The binder covered a stretch of β-sheet and the neighbouring helices on PhnG, a phosphonate C-P lyase system protein from Macrococcus. This surface offered an exposed strand edge and a hydrophobic patch bordered by charged side chains.

Target sequence: MNRRRWTELLIRYGNKEAIDFYHTFKDEVDLEVVSEPTDGVVMLKVRESAQQSLFYMGEVTVSETKMRVNGKLGLGIVHGNRELSEALAFIDGCYQAGVQMEALNDICVQLMHVEEVYIAQKTAEIMKTKVDFETMDV

Starting binder sequence: GKKLELQITVRFPDPESSPDIDRAYADQLALQFPGFSLRDYEMVDIRVRVKDGIRTVVAIFKTIN

Here is the predicted structure of the unmutated complex.
């Protein structure tokens, strides 16, 4: 399980699982809080490159935490959720340090099933719309 | 394919910085954008500027297809 994959699974589908992981394992490692959860505002600009058109521009409030697990730095940044930012920083630190990987993989396997159900549901809704209302979208 | 440019400007002291942290920063913030998925986009470029305690990260994502 790579960093981009478990990050998306935890942020989208596993907020509680991430928080539970942190509280379960935080005392089983050499943990240093490098940056306590800090709220900030970031500017996000999103452009579609083929036409160079601005697709989105806005400010997003974020919570950011940095932790070091067994000497390895982890980062957690999410929209408006300090507790989740802590959990993600811890999990990232564990990932970088190579500890608690079996537990992380087990959670991610469960969340992959949640994702599969979600994708299947969205695919079925799209196919139903095409069959029932194919020509109504104008 | 389709490319998305994500520009992130934050104000923070940065006691630890590396390319891997900046990539993670960009990925995690991109997930806050509705309809975005890291399954559909790869990061094809990233640029980082630090000036006066402000870190600006510009990440370019391209569809995997």
């Amino acid at each position: 399980m790579n960093r981009r994959r478990w990050t998306e699974l935890l942020i989208r589908y596993g907020n509680k699982e991430a928080i539970d992981f942190y509280h379960t394992f935080k005392d089983e490692v050499d943990l240093e809080v490098v940056s306590e959860p800090t709220d900030g505002v970031v500017m996000l600009k999103v452009r579609e490159s083929a036409q160079q058109s601005l697709f989105y521009m806005g400010e997003v409030t974020v919570s950011e935490t940095k932790m070091r697990v067994n000497g390895k730095l982890g980062l957690g940044i999410v929209h408006g959720n300090r507790e989740l930012s802590e959990a993600l920083a811890f999990i990232d630190g564990c990932y970088q340090a190579g500890v608690q990987m079996e537990a992380l993989n087990d959670i991610c396997v469960q969340l992959m099933h949640v994702e599969e159900v979600y994708i299947a549901q969205k695919t079925a809704e799209i196919m139903k719309t095409k069959v029932d209302f194919e020509t109504m979208d104008v | 394919g389709k490319k998305l440019e994500l520009q992130i400007t934050v104000r923070f002291p940065d006691p630890e910085s590396s390319p891997d942290i900046d990539r993670a920063y960009a990925d995690q913030l991109a997930l806050q954008f509705p309809g975005f998925s890291l399954r559909d986009y790869e990061m094809v470029d990233i640029r980082v500027r630090v000036k006066d305690g402000i870190r600006t990260v510009v990440a370019i994502f391209k569809t995997i297809n």

All structures were predicted, and every judgement of binding was computed from them rather than measured. Each candidate was made from the parent, the best design up to that point. Target residues are labelled as such; all others belong to the binder.

The first candidate carried the loop mutation F36→Y and ranked lower than the parent. Tyrosine kept the backbone hydrogen bond to target R12 and added packing against target V46. However, Q7 lost its backbone pairing with target K45, and V10 its contact with target V42, suggesting that the gain came at the first strand's expense.

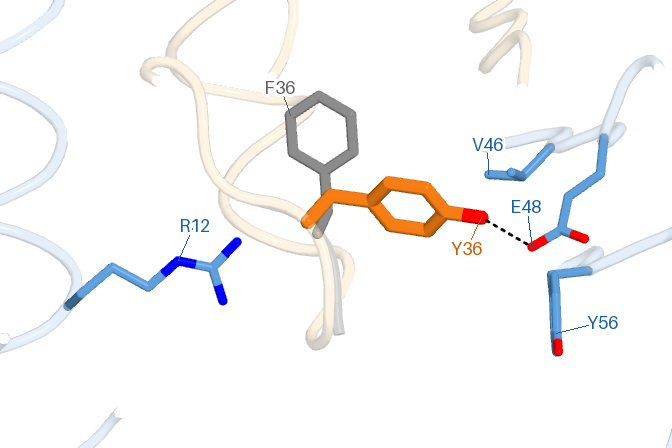
F36→Y beside target R12, V46, E48 and Y56, with the old side chain gray, the new one orange and target residues blue. Throughout, dashed lines are the polar contacts of just the one model drawn; some don't hold up in repeat predictions, and the text doesn't count them.

F36→D, combined with E42→L in the second strand, underperformed badly in silico. In the parent, the backbone of F36 bonded to target R12, while E42 only grazed target R4. The candidate could not be placed reliably on the target, so contacts could not explain the result, and neither mutation could be singled out.

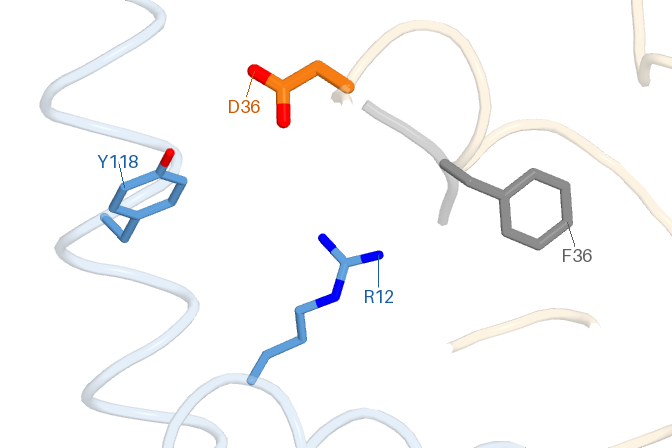
F36→D overlaid on the parent's pose, near target R12 and Y118.

In the helix, L29→I was predicted to be harmless, though no improvement. Leucine had touched target V62 and I77, whereas isoleucine reached only the latter. The missing contact apparently mattered little, and the parent was retained.

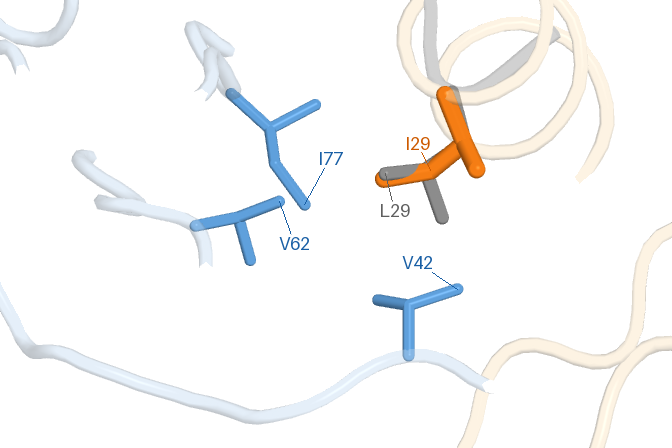
L29→I with target V42, V62 and I77.

L6→V, in the first strand, left the ranking about level. Leucine had rested against target L44, and the shorter valine merely brushed target L44 and K45. Close packing by this side chain seemed dispensable.

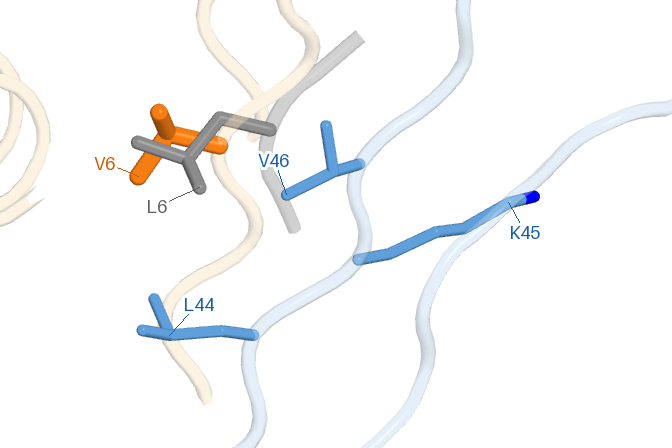
L6→V alongside target L44, K45 and V46.

With M43→G in the second strand, predicted binding was weaker. Methionine had scarcely reached target R4, and glycine made no lasting contact; elsewhere, the backbone of R39 lost its hydrogen bond to target E8. Glycine is a poor strand former and may have loosened the binder's own fold.

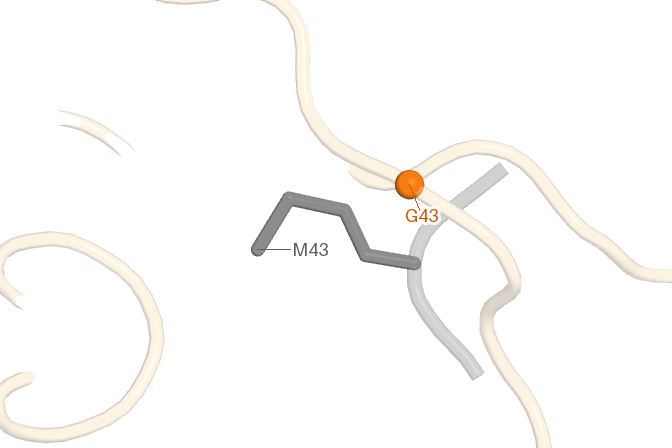
M43→G, with no target residue close enough to draw.

The loop mutation P15→S ranked higher. Proline had made no consistent contact, but serine hydrogen-bonded to target K66, a plausible source of the gain. Packing also rearranged: I8, F12 and I21 picked up target L44, D39 and G74 respectively, while Q32 and F33 gave up some of theirs. This candidate became the parent.

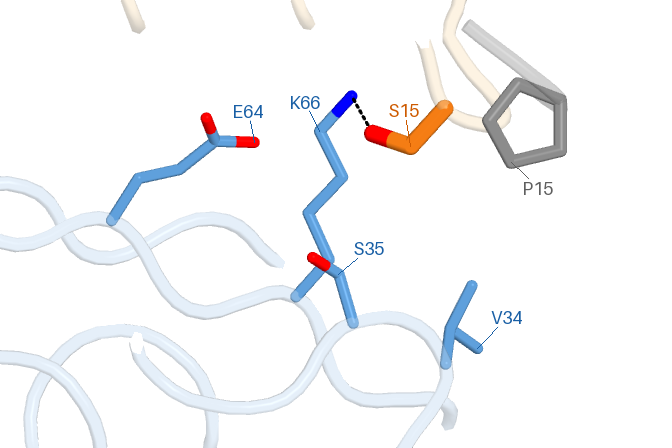
P15→S among target V34, S35, E64 and K66.

A candidate pairing L4→Y in the first strand with Y25→L in the helix ranked far worse. Position 4 still lay against target E48. Leucine at 25 preserved packing with target L75 and I77 but lost tyrosine's hydrogen bond and packing with target E64. The binder shifted, and a salt bridge from D20 to target R3 was among the other losses. Removing the glutamate's polar partner may have been costly, although neither mutation was tested alone.

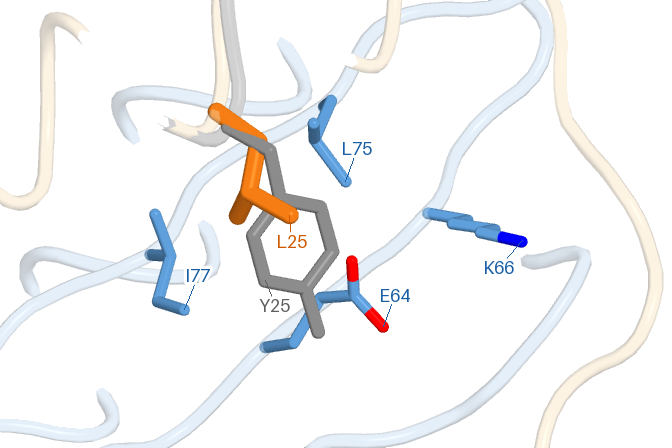
Y25→L facing target E64, K66, L75 and I77.

Together, the helix mutations Y25→M and L29→A were predicted to be very harmful. They removed the hydroxyl that had bonded to target E64 and trimmed a side chain that had touched target V42, V62 and I77. No dependable model of the complex emerged, leaving the cause uncertain, but position 25 had again become nonpolar.

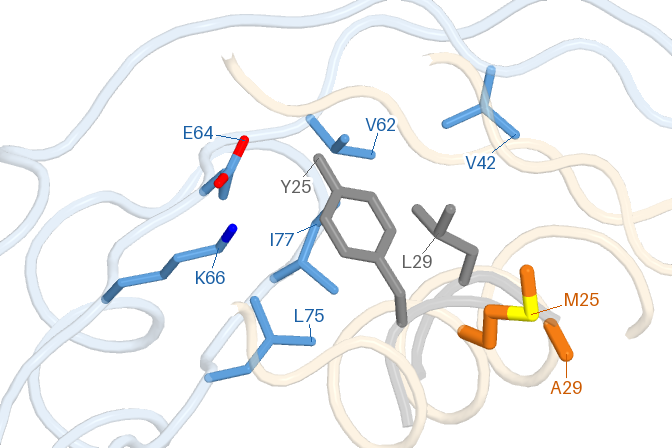
Y25→M and L29→A overlaid on the parent's pose, with target V42, V62, E64, K66, L75 and I77.

F12→V in the first strand, together with Y25→R in the helix, outperformed the parent in silico by a wide margin. Phenylalanine had spread across target D39, G40, V62, E64 and I77; valine touched only target E64. Arginine replaced tyrosine's hydrogen bond to that glutamate with a salt bridge and still lay against target L75 and I77, as its long aliphatic stem allows. The charge pair may have outweighed both the nearby positive charge of target K66 and the loss of D20's salt bridge to target R3. The two contributions could not be separated, and both mutations were carried forward.

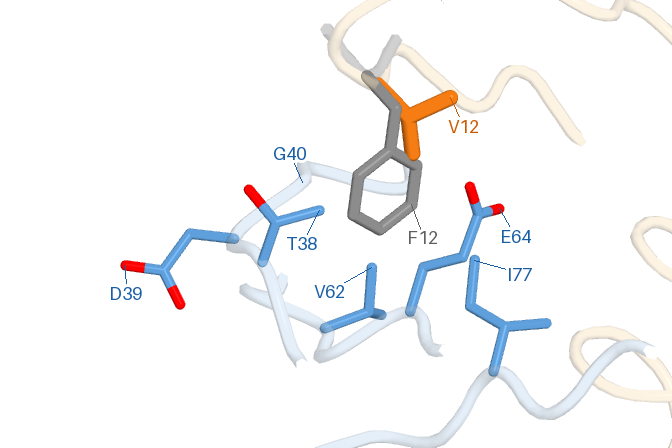
F12→V with target T38, D39, G40, V62, E64 and I77.

Predicted binding hardly changed with V10→L in the first strand. Leucine kept the contact with target V42 and extended to target I77, but V12 no longer touched target E64. Gain and loss may have cancelled, and valine stayed.

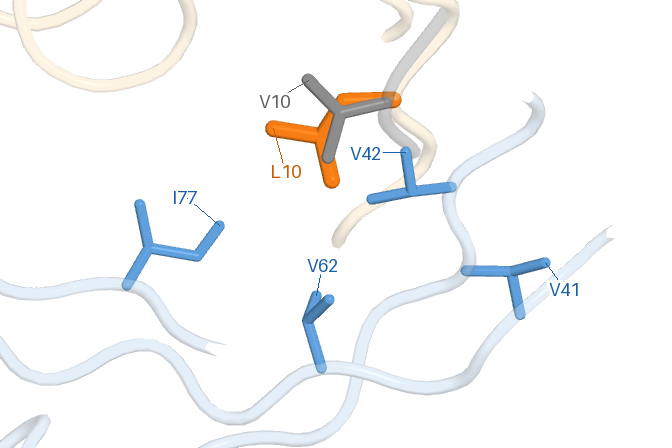
V10→L near target V41, V42, V62 and I77.

V12→Y, in the same strand, ranked far lower. Tyrosine, like valine, touched target E64, and F33 gained packing. Yet R11 lost its backbone pairing with target V41, P13 left target T38, and R25 left target L75. A bulky ring probably fitted poorly with arginine present at 25.

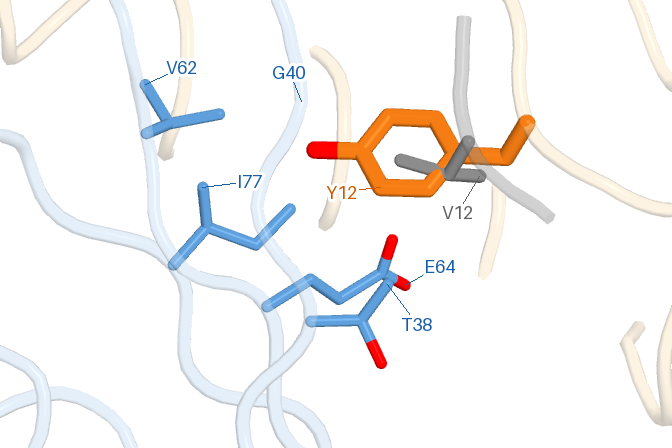
V12→Y with target T38, G40, V62, E64 and I77.

Near the amino terminus, K2→R was predicted to be neutral. Arginine preserved lysine's salt bridge to target E48, though not its packing, and K3 lost a hydrogen bond to target S49. Either positive side chain seemed adequate.

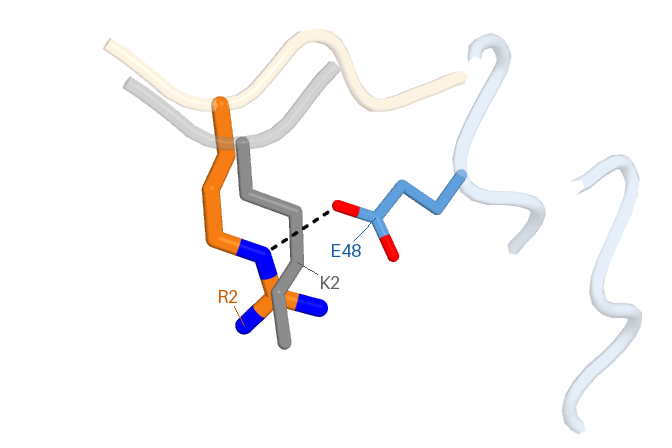
K2→R beside target E48.

The helix mutation Q28→H ranked alongside the parent. Histidine kept glutamine's packing with target T7, I11 and I77 and its hydrogen bond to the backbone of target L75. It lost the bond to the backbone of target I77, perhaps offset by new contact with target G76. Glutamine was retained.

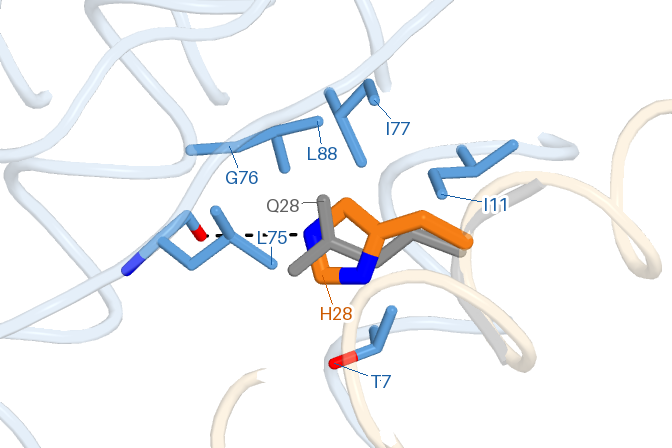
Q28→H among target T7, I11, L75, G76, I77 and L88.

L6→E, in the first strand, underperformed in silico. In this parent, leucine only skimmed target L44, K45 and V46. Glutamate pressed against target L44, and K3 lost its hydrogen bonds to target S49. Since valine had been tolerated, the likely problem was a charge placed beside a hydrophobic side chain.

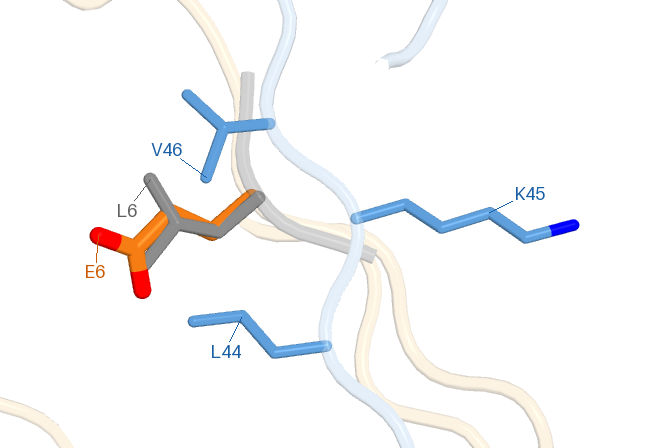
L6→E alongside target L44, K45 and V46.

With L29→G in the helix, predicted binding was stronger. Leucine had contacted target V42, V62 and I77, whereas glycine hardly reached even target V42. Elsewhere, L38 lost packing with target E8, but D20 regained its salt bridge to target R3, Q28 packed against target L75, and the backbone of F33 bonded to target R12. Although glycine usually destabilizes helices, removing the side chain may have let this one settle better. If so, the earlier result with alanine may have owed more to the accompanying Y25→M. This candidate became the parent.

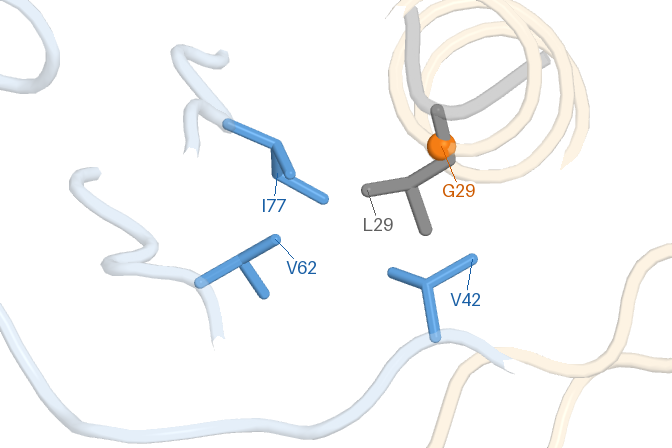
L29→G opposite target V42, V62 and I77.

Combining D27→N in the helix with F61→A in the third strand left the rank essentially unchanged. Asparagine still lay against target R4, with a hydrogen bond replacing the salt bridge, while alanine lost phenylalanine's faint contact with the same arginine. New backbone hydrogen bonds from L38 and Y41 to target R4 may have compensated. Neither mutation was kept.

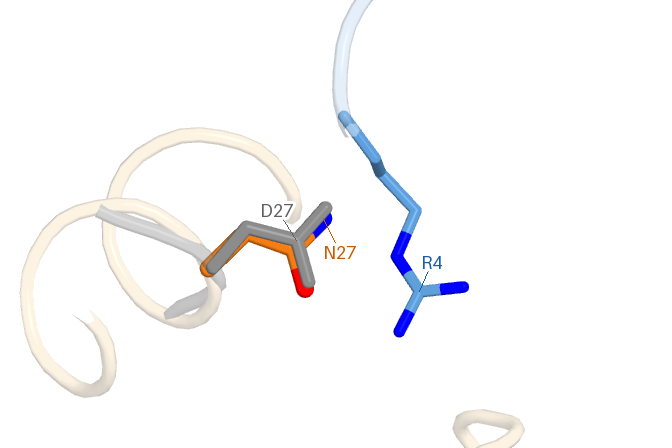
D27→N beside target R4.

The best design in the series carried F12→V, P15→S, Y25→R and L29→G. It ranked far higher than the starting binder, and its interface was predicted with confidence.

Final binder sequence: GKKLELQITVRVPDSESSPDIDRARADQGALQFPGFSLRDYEMVDIRVRVKDGIRTVVAIFKTIN

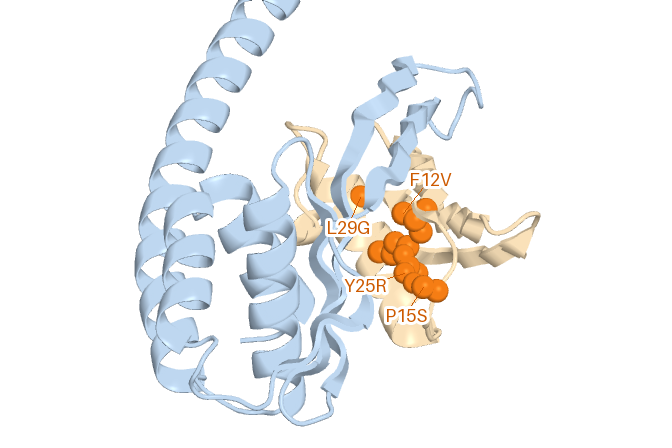
The final complex, with the target pale blue, the binder pale orange and side chains that differ from the start as orange spheres.

For this target, the predictions favored a binder strand paired along the sheet edge, with the backbones of K3, E5, Q7, T9 and R11 bonded to target S49, R47, K45, M43 and V41. Valine or leucine suited positions 6 and 10, and valine suited 12. On the helix, the preferred residue at 25 could both cover target L75 and I77 and offer a polar partner to target E64, with arginine, alongside V12, ranking best. Position 28 accepted glutamine or histidine, which both packed and hydrogen-bonded, and 29 did best as glycine. L31 and F33 supplied further hydrophobic packing, while a small hydroxyl side chain at 15 reached target K66. The predictions disfavored glutamate at 6, tyrosine at 12 or 36, glycine at 43 and, on the evidence of paired mutations only, a nonpolar residue at 25. Added side-chain packing did not pay where it came with a loss of backbone pairing.